# Side-chain swaps in a minibinder against a methyltransferase domain

Target, a methyltransferase small domain-containing protein: MIKSDVIESISLMKPQGNRLELPSDIKFENYAQVKNALIKAGGKYKRCGFEFTSDAAEMQQRLTSGEVVNDAKKYQYFPTPTPLAKRMVEMANIRASDYCLEPSAGQGSIAAIIRKKSEKLTCIELSHENVKVLKSLGIESLHDDFLKFNCDQRFDKIVANPPFAKNQDIDHVRHMYSLLNDGGRIVTVMSKSWVFGNQKKQVNFRQWLNSTGAKIEELGSGEFKESGTNVSSMLVTIDKTA

Starting binder, 69 residues: MSKKQKKQLKKIIENFKEDLKKAEGIFKGMLEFAKNQGSKKWLKKAYEKYVEDLKEAIEFFEEELEELQ

Computed backbone of the complex, before any changes:
Amino acid sequence: MIKSDVIESISLMKPQGNRLELPSDIKFENYAQVKNALIKAGGKYKRCGFEFTSDAAEMQQRLTSGEVVNDAKKYQYFPTPTPLAKRMVEMANIRASDYCLEPSAGQGSIAAIIRKKSEKLTCIELSHENVKVLKSLGIESLHDDFLKFNCDQRFDKIVANPPFAKNQDIDHVRHMYSLLNDGGRIVTVMSKSWVFGNQKKQVNFRQWLNSTGAKIEELGSGEFKESGTNVSSMLVTIDKTA
Amino acid sequence: MSKKQKKQLKKIIENFKEDLKKAEGIFKGMLEFAKNQGSKKWLKKAYEKYVEDLKEAIEFFEEELEELQ
């Protein structure tokens, strides 16, 4: 837990994008404790501030609400390990006639396995560099933000490992479902953060899941051992009934 | 310590107590999505850890508030 004087000091810092800046006109007598709390939360010190991998204003709010944050590795991007990607695609039960979607294709570990089962694959990737990697593997992708993506095509199978930061995994899953055909299936990795969370988006997501055929399964820390991470996550399978 | 710090501490404690009140209902709802007995066992352990963490947080900030008085 962070003491209230450290919380007060953090509340005085200025968020700008992913950066939480030290105030120029105030010196913290408790700076060592402030620094330790921000580093534990995944911040990296850079000249008069701390850089995060996600929105600094959200991180400030979490810390100042008294949340224990130990996110140094939690929001880091890691490619889907091949064993997990194979398992996920197997669970999706893809047939050659299925229209498939991978909405955050990354460097193509899932997409490459989907392609072996169906040629009807749509891949979406936000990173220009990853789109180039996908193309070099013979995997066509749309350079786009999946959360803004829409089309007339609906999909039979969606297999994904979406970004976790800022409840984006929730947003991705909700959007995947809107693009899913009746009788279709989603197989996706999700964070555990929403399971007991009380943010409005998290509460609404749990309520919405009651209207789906969702099942959950823990991914233990060993599931990501080859990727060099101990990120605790889960598999969520959703079957859309007619 | 200022009145502002005491008010902030009381709000933090109140929020954790409210979360603690909701925790069992959330757990019971999540059991409906468990794929198998292993998932149910995992959810139970996660729930127990979550409740423990909430109680520890409440105790920590209550002790800090008490020291201010």
């Amino acid at each position: 837990m962070i003491k209230s004087d450290v919380i007060e000091s953090i509340s005085l810092m200025k968020p700008q994008g992913n950066r939480l800046e030290l105030p120029s006109d105030i010196k913290f007598e408790n700076y060592a404790q402030v620094k330790n709390a921000l580093i534990k939360a995944g911040g990296k010190y850079k000249r008069c501030g701390f850089e995060f991998t996600s929105d600094a204003a959200e991180m400030q709010q979490r810390l100042t609400s008294g949340e224990v944050v130990n996110d140094a590795k939690k929001y880091q991007y890691f490619p889907t390990p091949t064993p997990l990607a194979k398992r996920m695609v197997e669970m999706a039960n893809i047939r050659a006639s299925d229209y498939c979607l991978e909405p955050s294709a990354g460097q193509g570990s899932i997409a490459a396995i989907i392609r072996k089962k169906s040629e009807k694959l749509t891949c979406i990737e936000l990173s220009h560099e990853n789109v180039k990697v996908l193309k070099s593997l013979g995997i066509e992708s749309l350079h786009d933000d999946f959360l803004k993506f829409n089309c007339d095509q609906r999909f039979d199978k969606i297999v994904a490992n979406p970004p976790f930061a800022k409840n984006q995994d929730i947003d991705h899953v909700r959007h995947m479902y809107s693009l899913l055909n009746d009788g279709g299936r989603i197989v996706t990795v999700m964070s555990k953060s929403w399971v007991f969370g009380n943010q409005k988006k998290q509460v609404n997501f749990r309520q919405w899941l009651n209207s789906t055929g969702a099942k959950i399964e823990e991914l233990g820390s060993g599931e990501f051992k080859e990727s060099g991470t101990n990120v605790s996550s889960m598999l969520v399978t959703i079957d859309k009934t007619a | 310590m200022s009145k502002k710090q005491k008010k902030q501490l009381k709000k933090i404690i109140e929020n954790f107590k409210e979360d603690l009140k909701k925790a069992e209902g959330i757990f019971k709802g999540m059991l409906e999505f468990a794929k198998n007995q292993g998932s149910k066992k995992w959810l139970k352990k996660a729930y127990e850890k979550y409740v423990e963490d909430l109680k520890e947080a409440i105790e920590f900030f209550e002790e800090e508030l008490e020291e201010l008085q």

The binder's two helices, joined by a short loop, meet a surface that includes the target's exposed Phe196, a hydrophobic patch around Leu209 and Ile216, and the charged Lys192, Glu217 and Glu218. The starting model also reaches the target's N-terminus. Every structure and effect on binding described here is computed, not measured. Each round swaps binder residues in the template, the best design so far.

## 1. Positions 33 and 46

Phenylalanine 33 changes to leucine, and alanine 46 to glutamate. Phe33, in the first helix, rests on the target's Leu209, Asn210, Ala214 and Ile216, with a backbone hydrogen bond to Ile216. Ala46, in the second, grazes the target's Phe196.

The pair is expected to enhance affinity and becomes the template. Leu33 keeps the same contacts, while Glu46 forms a salt bridge with the target's Lys192. The new charge pair is a plausible cause, though leucine may also fit better.

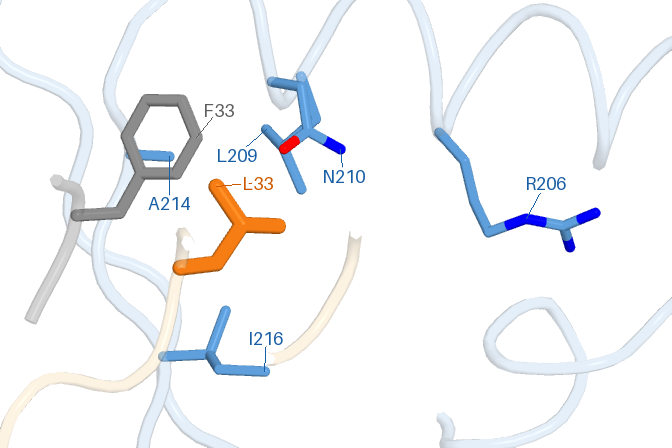
Phenylalanine 33 (old, gray) to leucine (new, orange), with the target's Leu209, Asn210 and Ile216 in blue. Only one of the repeated predictions is pictured each time, with dashes for its possible hydrogen bonds; the text follows the consensus of the predictions, so the two can differ.

## 2. Positions 27, 32 and 34

Phenylalanine 27 becomes glutamate, glutamate 32 aspartate, and alanine 34 serine. The originals only brush the target: Phe27 at Phe196, Glu32 at Asn210 and Lys215, and the loop's Ala34 at Lys215 and Ile216.

The variant comes out far behind in the prediction. The binder shifts, and its Ser39, Trp42 and Leu43 lose contact with the target's Ile216. Glu27 lies against the target's Phe196, probably a poor setting for a carboxylate that prefers water.

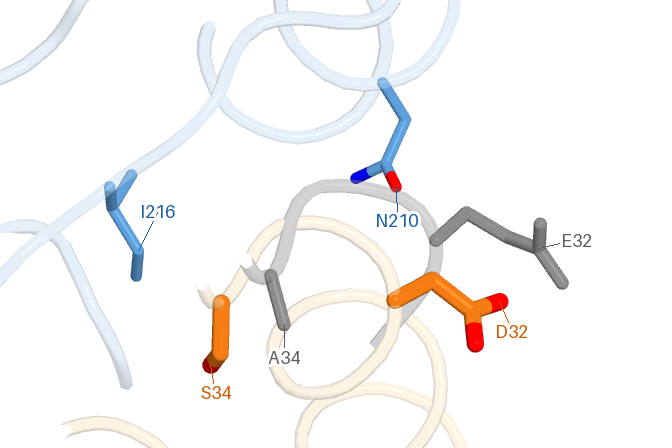
Glutamate 32 to aspartate and alanine 34 to serine, near the target's Asn210 and Ile216.

## 3. Positions 50 and 64

Tyrosine 50 goes to methionine, and glutamate 64 to tyrosine. Tyr50 lies against the target's Phe196 and hydrogen-bonds to its backbone and to Asn198. Glu64 has no stable partner in this template.

These swaps are expected to reduce affinity sharply. In a shifted pose, Met50 still meets the target's Phe196 but makes neither hydrogen bond, and Tyr64 finds no partner. Hydrophobic contact alone may be insufficient at position 50.

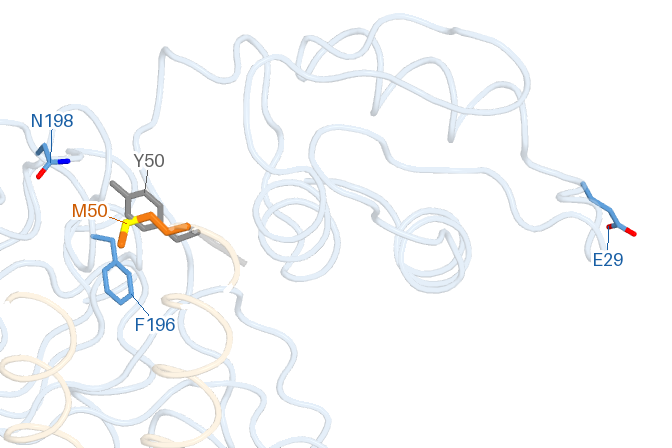
Tyrosine 50 to methionine, beside the target's Phe196 and Asn198.

## 4. Positions 33 and 50

Leucine 33, on the target's Leu209 and Ile216, returns to phenylalanine. Tyrosine 50, hydrogen-bonded to the target's Phe196 and Asn198, also changes to phenylalanine.

The prediction puts this design well behind, with no reliable placement on the target. Since the starting binder accommodates Phe33, suspicion falls on the missing tyrosine hydroxyl, although neither swap is tested alone.

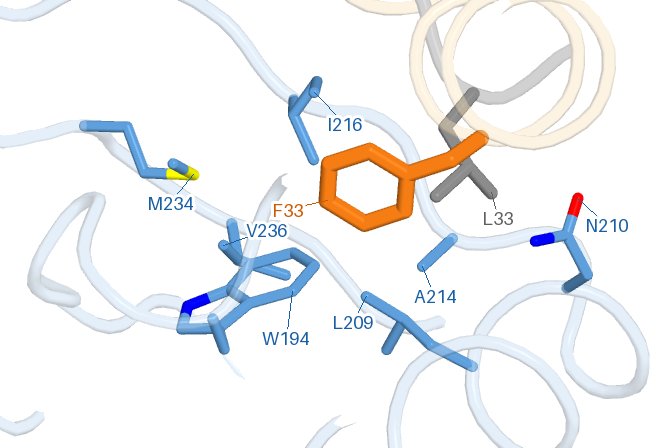
Leucine 33 to phenylalanine, overlaid on the earlier pose near the target's Leu209 and Ile216.

## 5. Positions 23 and 33

Alanine 23, at the edge of the target's Phe196, becomes valine. Leucine 33, in the patch around the target's Leu209, becomes tryptophan.

A large drop in affinity is predicted, and the pose is uncertain. Both swaps add bulk: the indole may overfill the patch, and β-branched valine suits a helix less well than alanine.

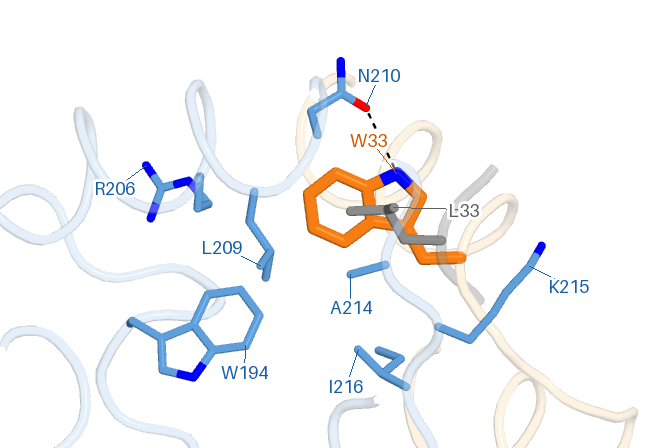
Leucine 33 to tryptophan, with the target's Trp194, Leu209 and Ile216.

## 6. Positions 45 and 64

Lysine 45 is swapped to arginine, and glutamate 64 to aspartate. Both sit in the second helix, without a lasting target contact.

This design comes out ahead in the prediction and is carried forward. Arg45 pairs with the target's Glu218, and Asp64 with the target's Lys35. The pose shifts, bringing the binder's Phe60 and Phe61 onto the target's Ile39 and Lys35, respectively. With charges unchanged, side-chain reach and geometry probably matter.

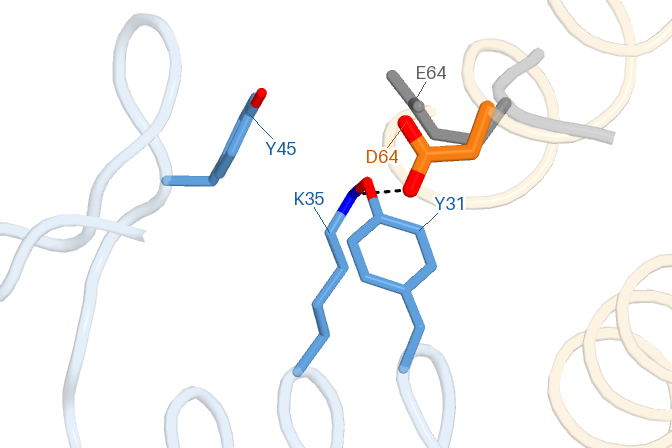
Glutamate 64 to aspartate, near the target's Tyr31, Lys35 and Tyr45.

## 7. Positions 27 and 30

Phenylalanine 27, now resting on the target's Phe196, goes to leucine. Methionine 30, nestled against the target's Trp194, Val195 and Arg206, goes to threonine.

Affinity is expected to fall steeply, and no dependable pose emerges. The smaller side chains probably leave this largely hydrophobic surface poorly covered, with threonine lacking methionine's flexible reach.

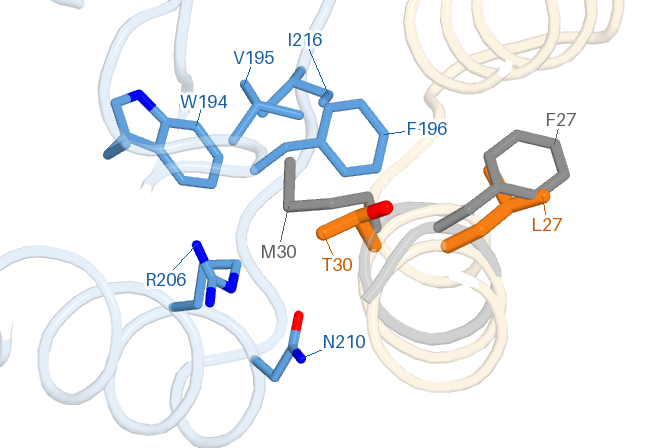
Methionine 30 to threonine and phenylalanine 27 to leucine, by the target's Trp194, Val195 and Phe196.

## 8. Positions 33 and 64

The swaps are leucine 33 to glutamate and aspartate 64 to valine. Leu33 covers the target's Leu209 and Ile216, while Asp64 pairs with the target's Lys35.

The result trails far behind in the prediction and cannot be placed with confidence. Burying a charge in the hydrophobic patch would be costly, and valine cannot make a salt bridge; either could contribute.

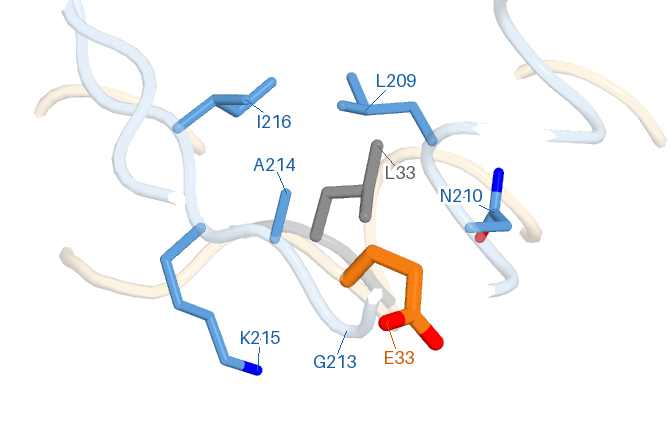
Leucine 33 to glutamate, overlaid on the earlier pose beside the target's Leu209, Ala214 and Ile216.

## 9. Positions 46 and 60

Glutamate 46, the partner of the target's Lys192, becomes tryptophan. Phenylalanine 60, against the target's Lys35, Ile39, Tyr45 and Phe50, becomes tyrosine.

The pair is expected to reduce affinity greatly. Trp46 spreads over the target's Lys192, Val195, Phe196 and Met234 but gives up the salt bridge. The pose shifts, Tyr60 has no stable contact, and the binder's Phe61 and Asp64 leave the target's Lys35. The added packing apparently cannot repay these losses.

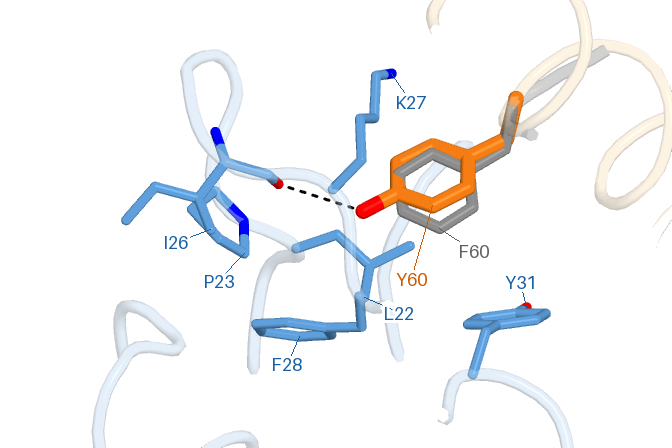
Phenylalanine 60 to tyrosine, with the old binder overlaid on the new pose near the target's Leu22, Phe28 and Tyr31.

## 10. Positions 26, 30 and 33

Isoleucine 26 changes to glutamate, methionine 30 to alanine, and leucine 33 to methionine. Along one helical face, Ile26 meets the target's Phe196 and Arg206, Met30 its Trp194 and Val195, and Leu33 its Leu209 patch.

This variant falls far behind in the prediction, and its position is unresolved. Adding a charge and removing bulk probably disrupts the continuous hydrophobic stripe, though the individual effects cannot be separated.

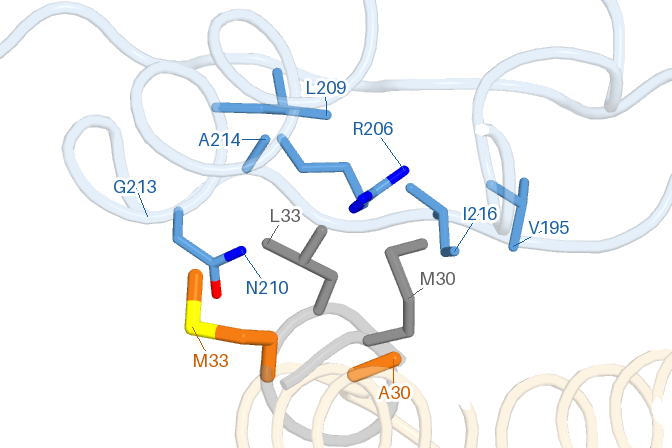
Leucine 33 to methionine and methionine 30 to alanine, overlaid on the earlier pose by the target's Val195, Arg206 and Leu209.

## 11. Positions 42 and 43

Tryptophan 42 goes to tyrosine, and leucine 43 to methionine. Trp42 spans the target's Lys192, Ile216, Glu218 and Met234, and Leu43 also leans on Ile216.

Predicted affinity drops markedly, with no trustworthy pose. A single ring may not cover what the indole does, and flexible methionine may support it less firmly than leucine.

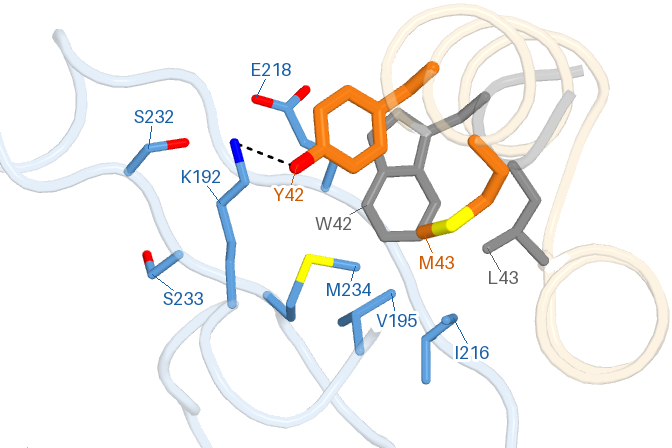
Tryptophan 42 to tyrosine and leucine 43 to methionine, near the target's Lys192, Ile216 and Met234.

## 12. Positions 32 and 35

Glutamate 32, whose backbone hydrogen-bonds to the target's Lys215, becomes leucine. The binder's lysine 35 becomes arginine; this loop residue bonds backbone to backbone with the target's Ile216 and forms a salt bridge with Glu217.

The prediction is essentially level, so the template stays. Arg35 preserves both interactions and adds contacts with the target's Lys215 and Thr237, while Leu32 only skims the surface. Either positive side chain seems adequate at position 35.

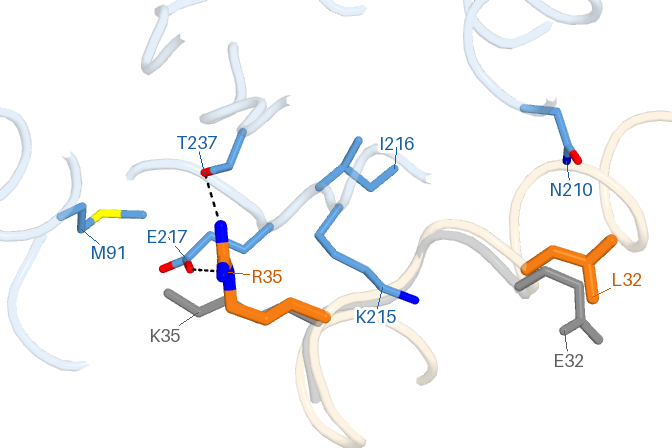
Lysine 35 to arginine and glutamate 32 to leucine, beside the target's Lys215, Glu217 and Thr237.

## 13. Positions 9, 19 and 32

Leucine 9 changes to glutamate, aspartate 19 to asparagine, and glutamate 32 again to leucine. Leu9 touches the target's Ala32, while Asp19 and the Glu32 backbone hydrogen-bond to the target's Asn198 and Lys215, respectively.

The three together are expected to reduce affinity severely, leaving the pose in doubt. Because Leu32 is tolerated in round 12, the likelier causes are the charge added at a nonpolar contact or the charge removed at position 19.

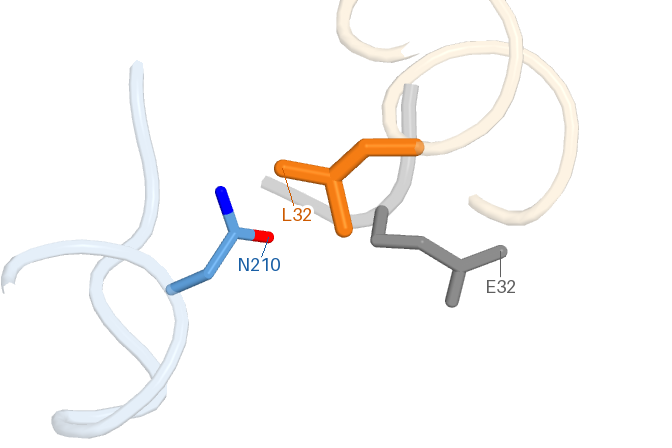
Glutamate 32 to leucine, overlaid on the earlier pose near the target's Asn210.

## 14. Positions 8, 16 and 57

Glutamine 8 becomes arginine, phenylalanine 16 tyrosine, and alanine 57 serine. Gln8 and Phe16 make glancing contact with the target's Gln33 and Asn36, respectively, and Ala57 has no regular partner.

The design moves ahead in the prediction and becomes the template. Arg8 hydrogen-bonds to the backbone of the target's Leu22 and rests on Ser24. Tyr16 lies against the target's Lys27 and bonds to the Phe28 backbone, while Ser57 grazes the target's Tyr31. The binder's Phe60 and Phe61 settle on the target's Tyr31 and Leu22, and Asp64 loses its salt bridge. New donors reaching the target's loop backbone plausibly explain the gain.

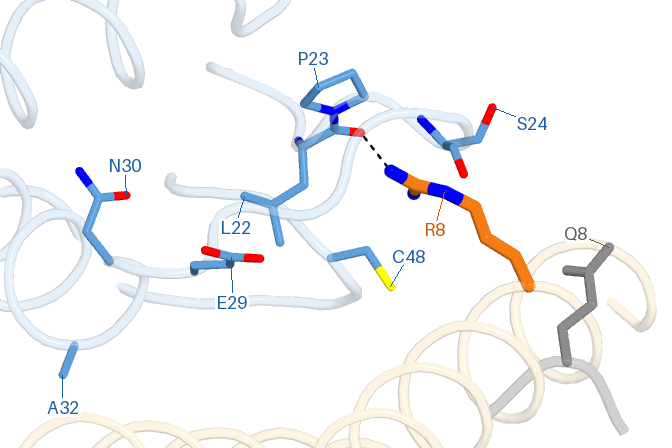
Glutamine 8 to arginine, by the target's Leu22, Pro23 and Ser24.

## 15. Positions 39 and 45

Serine 39 and arginine 45 both go to alanine. Ser39 hydrogen-bonds to the backbone of the target's Ile216, and Arg45 pairs with the target's Glu218.

Little change in affinity is expected, and the template is retained. Both interactions disappear, as does the contact between the binder's Trp42 and the target's Ile216. These polar bonds may gain little over bonding to water, suggesting that Arg45 is not the main source of the gain in round 6.

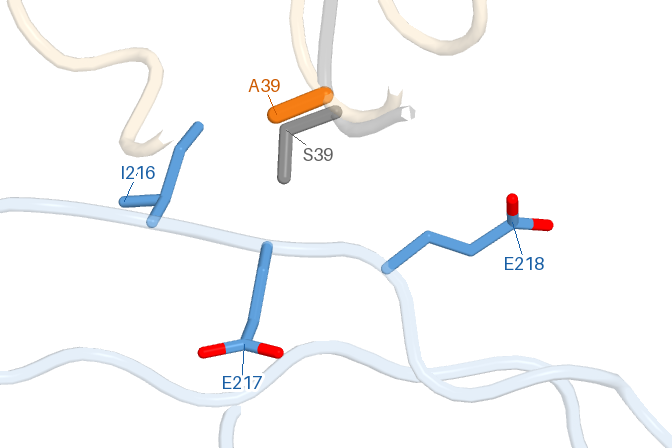
Serine 39 to alanine, beside the target's Ile216, Glu217 and Glu218.

## 16. Positions 42, 46 and 56

Tryptophan 42 changes to histidine, glutamate 46 to isoleucine, and glutamate 56 to methionine. Trp42 covers the target's Lys192, Ile216, Glu218 and Met234, while Glu46 and Glu56 pair with the target's Lys192 and Lys35, respectively.

The variant comes out far behind in the prediction. His42 reaches only the target's Glu218, Ile46 touches the target's Lys192 and Phe196, and Met56 has no stable contact. Losing two salt bridges and the indole's broad coverage probably outweighs the new packing.

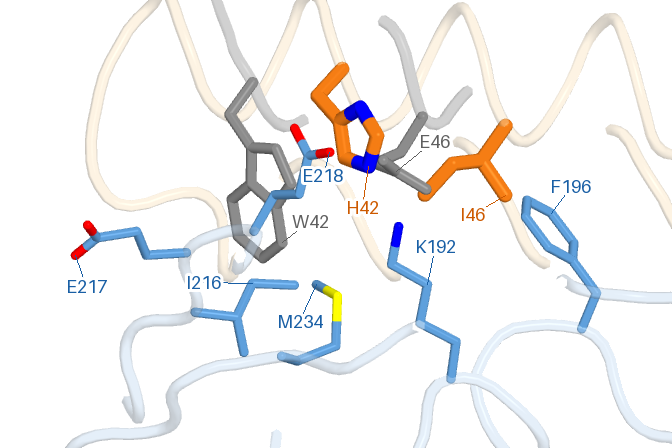
Tryptophan 42 to histidine and glutamate 46 to isoleucine, with the target's Lys192, Phe196 and Glu218.

## The resulting design

The best design is that of round 14, carrying Arg8, Tyr16, Leu33, Arg45, Glu46, Ser57 and Asp64. It comes out far ahead of the starting binder in the prediction, with a confidently modelled interface.

Its sequence: MSKKQKKRLKKIIENYKEDLKKAEGIFKGMLELAKNQGSKKWLKREYEKYVEDLKESIEFFEEDLEELQ

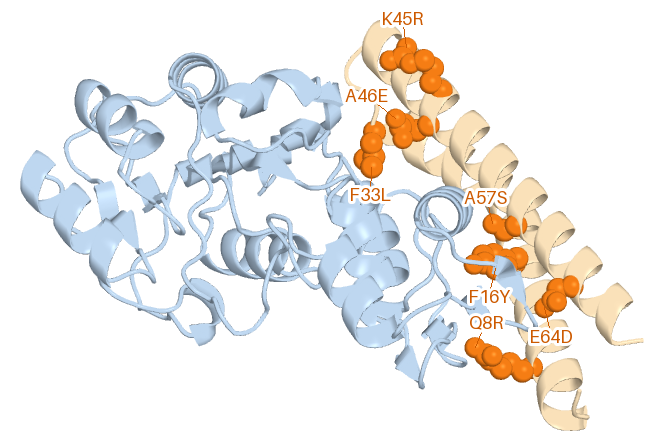
The final complex, with the target pale blue, the binder pale orange, and side chains that differ from the start as orange spheres.

## What the target wants

Although swaps are only tested in combination, the predictions favor a hydrophobic stripe of binder Ile26, Phe27, Met30 and Leu33 across the target's Trp194 to Phe196 and its Leu209 patch. They also favor a broad indole at position 42, with Leu43 beside it, and a tyrosine at 50 that both packs and hydrogen-bonds at the target's Phe196.

Around this core, the preferred designs place an acid at 46 opposite the target's Lys192 and lysine or arginine at 35 opposite its Glu217. At the target's second patch, around Leu22 and Tyr31, they use donors at 8 and 16, phenylalanines at 60 and 61, and an Asp64 that hydrogen-bonds to the target's Tyr45 and nearby backbone. Binder positions 32, 39 and 45 appear more forgiving.

The predictions disfavor charges in the hydrophobic stripe, smaller side chains at 30 or 42, tryptophan at 33, loss of the Tyr50 hydroxyl, and trading the Glu46 salt bridge for hydrophobic bulk.